A leucine on one strand of the target, a bacterial ATP-dependent DNA ligase, offers the starting nanobody both a hydrophobic side chain to lean on and a backbone to hydrogen-bond with. A methionine lies beside it, with charged loops around them. Every structure and binding effect described here is computed, and however plausible, none has been measured.

Target sequence: MKNLEEYNKKRDFEQTAEPEGKIKSSKGKLKFVVQRHAASRLHYDFRLEMDGVLKSWAVPKGPSLNPADKRLGMMVEDHPFDYRTFEGSIPEGNYGAGEVEIWDEGTYEPLNKVSGRTDDQTMQQELKSGSVKIIMHGKKLKGEFALVKIKNAEDGNPWLLIKHKDEFAADHYDAEENTDPDSKVSEYLRAKKKVVAAAGKKRR

Starting nanobody: EVQLVESGGGLVQAGGSLRLSCVASGITLGNNLLAWYRQPPGNERDWVATIFDDQIIYADSVKGRFTVSRDNAKNTLYLQMNSLEPEDTATYYCWDDSNKIWGQGTLVTVSS

Numbering runs sequentially along each chain, without an antibody scheme. The leucine is target L72 and the methionine M74. The binder's CDR2 covers them, while its CDR3 and part of its framework face the target loop that begins at I150.

## Variant 1: I56→V

I56→V is predicted to leave affinity about unchanged. This CDR2 residue only grazes target P60, with or without the extra carbon of isoleucine. The starting sequence remains the working design.

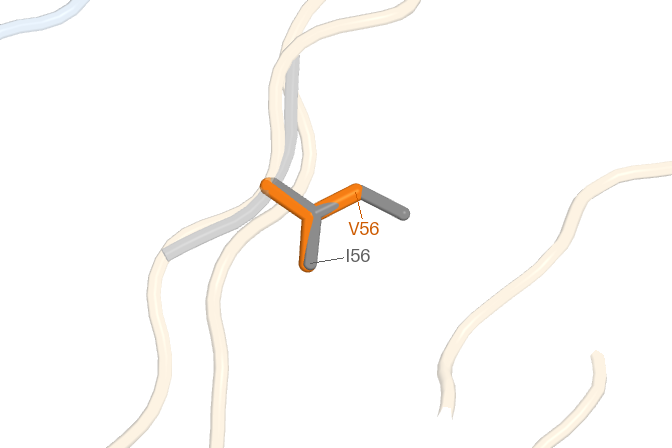
I56→V, in a scheme with old side chains gray, new ones orange and target residues blue, though none of the target is near enough to draw here. Dashes in these pictures mark polar contacts in a single prediction; a bond that most other predictions lack is treated as absent in the text.

## Variant 2: Q55→G

Q55→G is expected to reduce affinity. In CDR2, the glutamine lies against target K61, R71 and L72 and hydrogen-bonds to the backbone of K70 and L72. With glycine, no reliable binding arrangement emerges, probably because both the packing surface and the amide are gone. Q55 stays.

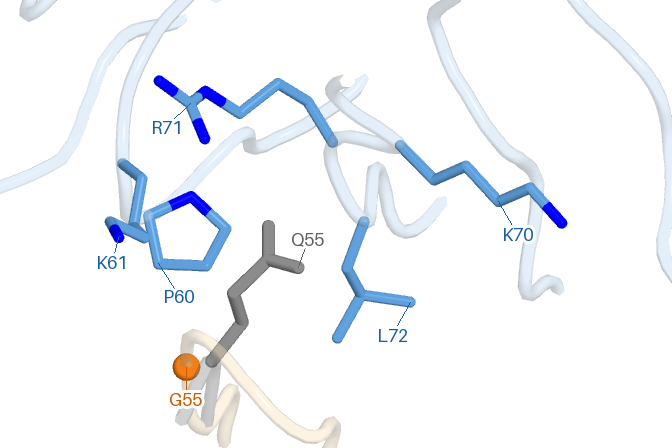
Q55→G overlaid on the earlier pose, with target K61, K70, R71 and L72.

## Variant 3: D97→S

D97→S brings a predicted gain. The CDR3 aspartate skims target I150 through A153, while serine only brushes N152. No new bond explains the result, though removing a negative charge near acidic target E154 and D155 may contribute. S97 enters the working design.

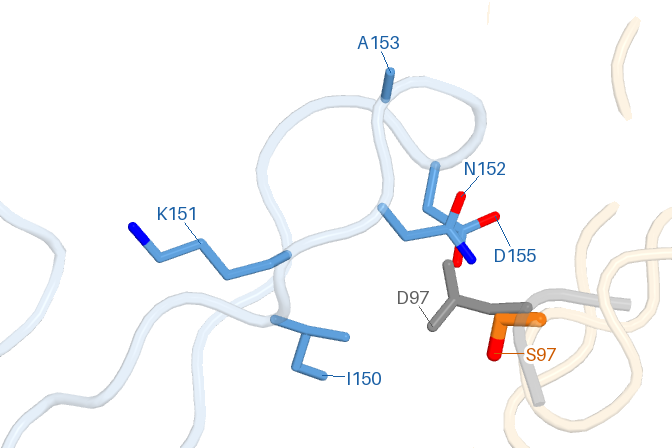
D97→S beside target I150, K151, N152, A153 and D155.

## Variant 4: L33→G, Q55→A, Y58→R

Together, L33→G, Q55→A and Y58→R are predicted to destabilize the complex severely. The variant cannot be placed with confidence. It gives up the CDR1 leucine that rests on target I150, removes the Q55 amide, and puts a positive charge where tyrosine lay against target R41. Any of these could contribute, and none is kept.

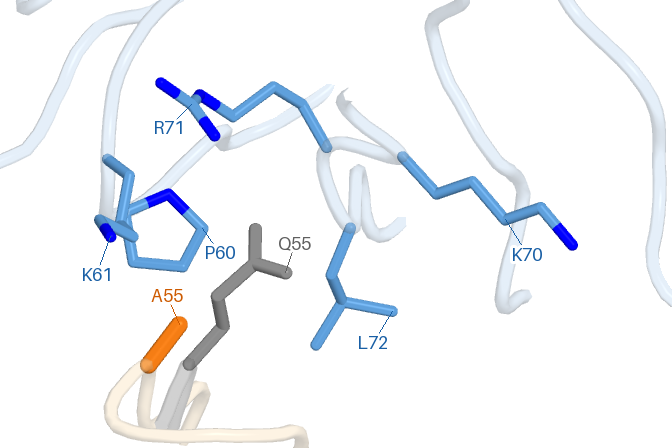
Q55→A superimposed on the earlier pose, among target K61, K70, R71 and L72.

## Variant 5: F52→D, Q55→E, S97→E

A large predicted loss follows F52→D, Q55→E and S97→E, and the binding geometry becomes uncertain. In CDR2, F52 packs against target K70 and L160, a role poorly suited to a short, charged aspartate. Glutamate keeps the shape of Q55 but cannot donate a hydrogen bond, and E97 returns an acid to CDR3. Their effects cannot be separated, and the working design is unchanged.

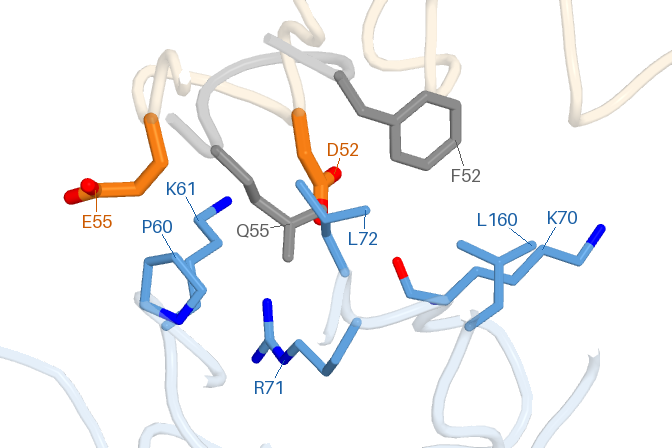
Q55→E and F52→D with target K61, K70, R71, L72 and L160.

## Variant 6: T50→P, I56→T

The CDR2 pair T50→P and I56→T is expected to enhance affinity. Threonine 50 hardly reaches target L72 and M74, whereas proline's nonpolar ring packs against both. Position 56 remains marginal to target P60. Elsewhere, binder F52 gains contact with L72, and binder K100 with N152.

Some polar contacts disappear: binder Y37 loses a hydrogen bond to the target D155 backbone, and binder D60 loses its salt bridge to target K10 and hydrogen bond to target Y95. Better hydrophobic packing plausibly outweighs them, although proline is not tested alone. Both substitutions carry forward.

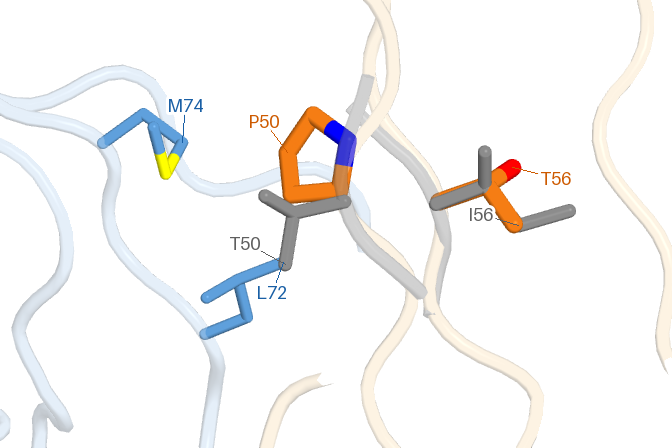
T50→P and I56→T with target L72 and M74.

## Variant 7: F52→Y, T56→A, S97→E

F52→Y, T56→A and S97→E are expected to hurt considerably. No dependable pose remains to inspect. Tyrosine adds a hydroxyl to a ring that packs against target K70, L72 and L160, while the other two substitutions affect residues at the fringe of the interface. The cause is unresolved, and all three are dropped.

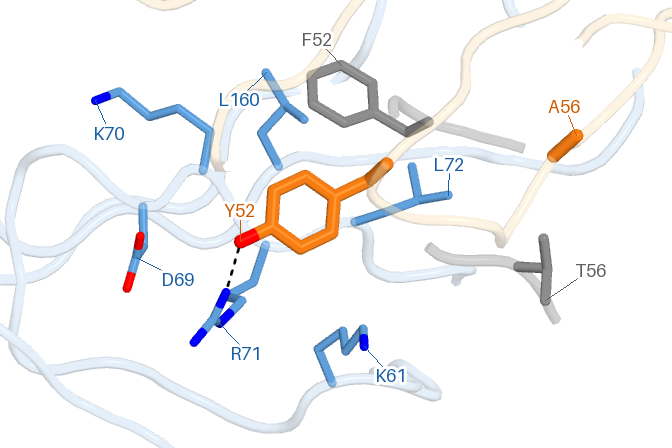
F52→Y and T56→A near target K61, K70, L72 and L160.

## Variant 8: I57→L, Y58→N

I57→L with Y58→N is predicted to stabilize the complex. Leucine keeps the contacts with target P60 and M74 and trades target A58 for H43. It branches farther from the backbone than isoleucine, which may suit this surface. The smaller asparagine still meets target R41. Either CDR2 substitution could be responsible, and both join the working design.

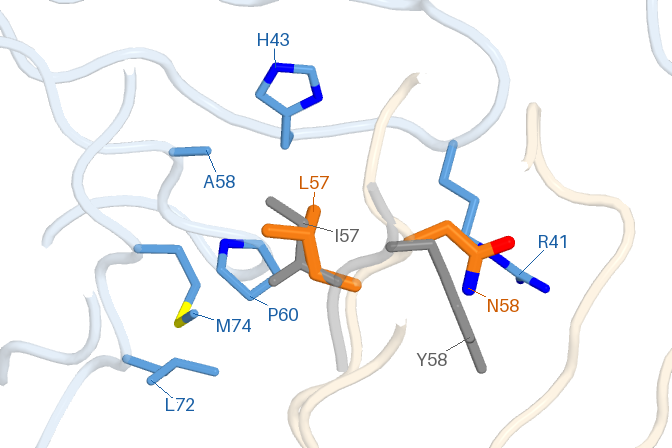
I57→L and Y58→N with target R41, H43, A58, P60 and M74.

## Variant 9: L34→N, W95→L, S98→K

Combining L34→N, W95→L and S98→K is expected to help. In CDR3, tryptophan 95 contacts target N152 and P158, and leucine retains only N152. Framework W102 meanwhile gains contact with target A153. Neither position 34 in CDR1 nor position 98 in CDR3 touches the target consistently, before or after. The contacts offer no clear explanation, but all three are retained.

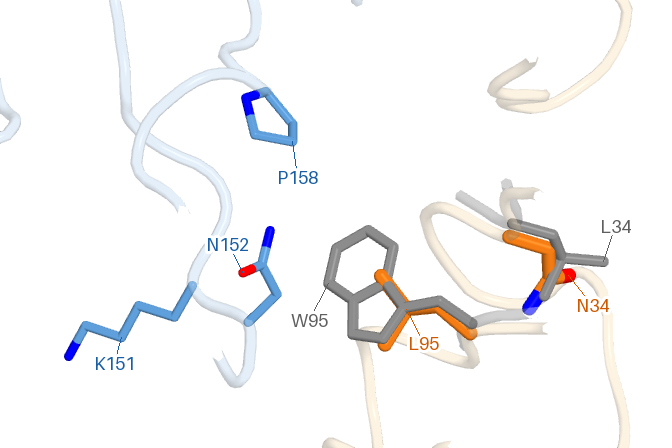
W95→L and L34→N with target K151, N152 and P158.

## Variant 10: T56→P, S97→E

T56→P and S97→E produce a large predicted loss, with no well-defined complex. T56 only skims target R41 and P60, but proline could distort the backbone between binder Q55 and L57. Glutamate puts a longer, charged side chain where serine brushes target I150, K151 and N152. Neither is adopted.

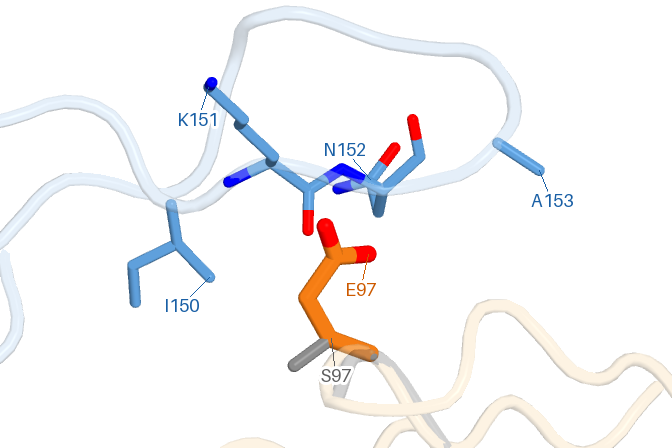
S97→E laid over the earlier pose, beside target I150, K151, N152 and A153.

## Variant 11: L33→W, L57→I

L33→W with L57→I is expected to reduce affinity sharply. The binder's placement becomes unreliable. L33 fits against target I150 and P158, where tryptophan may be too bulky. Isoleucine 57 contacted target P60 and M74 in earlier designs, which makes tryptophan the likelier cause without proving it. Both leucines stay.

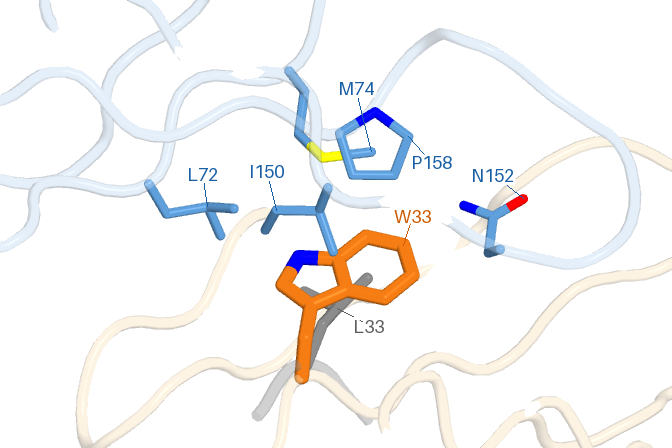
L33→W overlaid on the earlier pose, with target L72, M74, I150 and P158.

## Variant 12: L57→N, S97→E

The predicted loss from L57→N and S97→E is large, and no convincing pose is found. Asparagine is near leucine in size, but brings a polar amide to the nonpolar surface of target P60 and M74. E97 again accompanies a steep predicted drop, though never on its own. The working design keeps L57 and S97.

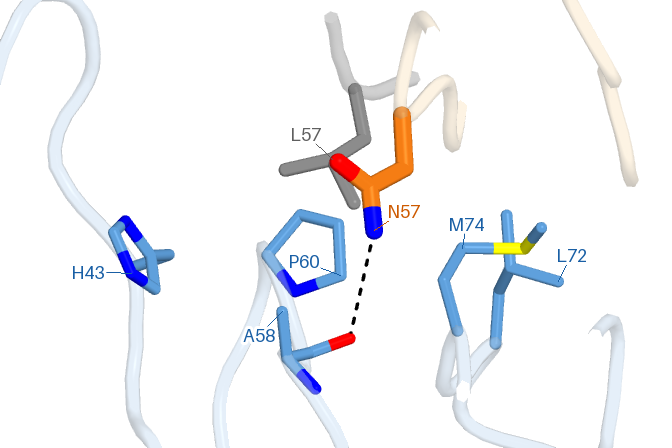
L57→N near target H43, A58, P60, L72 and M74.

## Variant 13: N31→I, F52→Y, Q55→D

N31→I, F52→Y and Q55→D are predicted to destabilize the complex. Position 31 in CDR1 makes no lasting target contact in either form. Tyrosine 52 keeps target L72 and L160 but loses K70 and I150. Aspartate 55 forms a salt bridge with target K61 and retains a hydrogen bond to the L72 backbone, while giving up the K70 bond and R71 packing. Binder L95 also loses target N152, and W102 loses A153.

The new salt bridge apparently fails to repay these losses, so the variant is set aside.

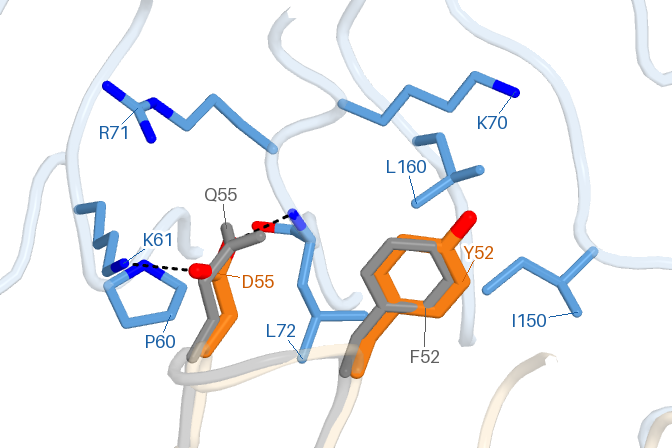
Q55→D and F52→Y with target K61, K70, R71, L72, I150 and L160.

## Variant 14: F52→P

F52→P alone is expected to hurt badly, and it leaves no trustworthy pose. Phenylalanine spans target K70, L72, I150 and L160. Proline cannot reach as far and may also bend CDR2, so being nonpolar seems insufficient here. F52 stays.

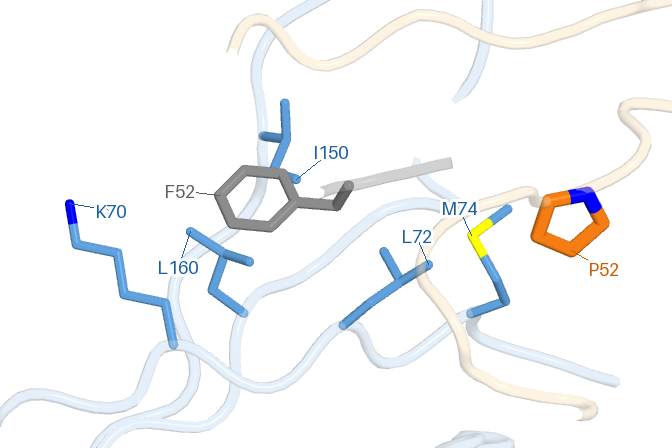
F52→P superimposed on the earlier pose, with target K70, L72, I150 and L160.

## Variant 15: L57→V, N58→Y

L57→V and N58→Y give a large predicted loss, with the complex poorly defined. Valine may be too short to cover target P60 and M74. N58 now only grazes target R41, and tyrosine was accommodated there earlier, so suspicion falls more on valine, although it is not isolated. Neither is kept.

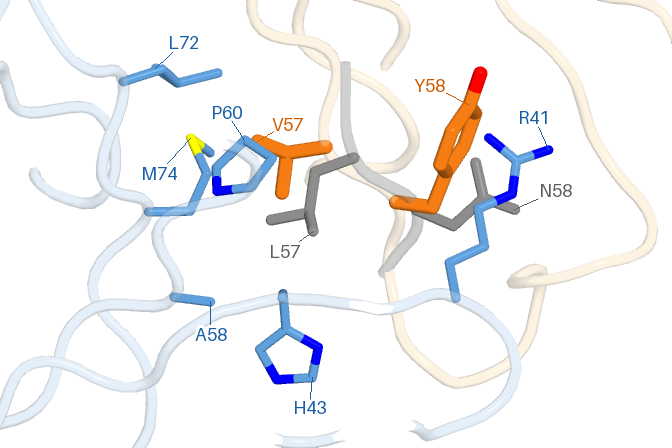
L57→V and N58→Y laid over the earlier pose, with target R41, H43, P60 and M74.

## The resulting design

Variant 9 is the best overall, carrying L34→N, T50→P, I56→T, I57→L, Y58→N, W95→L, D97→S and S98→K. Its interface is modelled with confidence, and it represents a large predicted gain over the start.

Final nanobody: EVQLVESGGGLVQAGGSLRLSCVASGITLGNNLNAWYRQPPGNERDWVAPIFDDQTLNADSVKGRFTVSRDNAKNTLYLQMNSLEPEDTATYYCLDSKNKIWGQGTLVTVSS

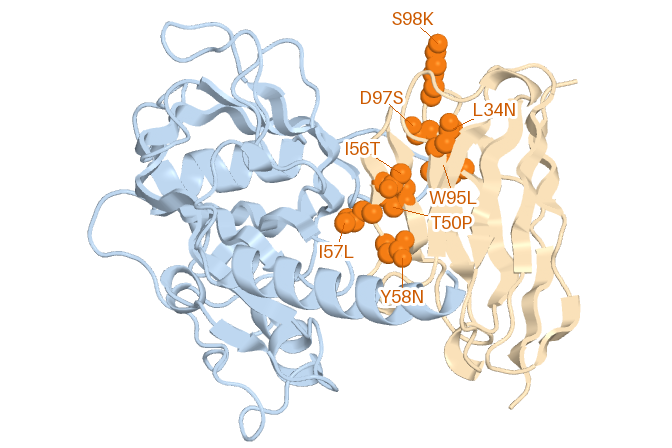
The final complex, with the target pale blue, the binder pale orange and side chains that differ from the start as orange spheres.

## What the predictions favor

The predictions favor close nonpolar packing around target L72 and M74, flanked by polar contacts. On the binder, that means phenylalanine at 52 reaching L72, I150 and L160, and glutamine at 55 bonding to the K70 and L72 backbone. Single substitutions support both. With evidence only from combinations, they also favor proline at 50 against L72 and M74, leucine at 57 against P60 and M74, and leucine at 33 against I150 and P158.

Around this core, binder D54 pairs with target K61, and framework R45 with target E154. Binder W47 covers M74, while F66 and T67 hydrogen-bond to R41. None of these binder positions is varied, so their importance is untested.

At binder position 97, the predictions prefer small, neutral serine to aspartate, and glutamate is suspect. Position 56 accepts isoleucine, valine or threonine. The changes to avoid are shrinking or charging 52 or 55, and probably also adding a hydroxyl at 52, shortening 57 or making it polar, and greatly changing the size of 33.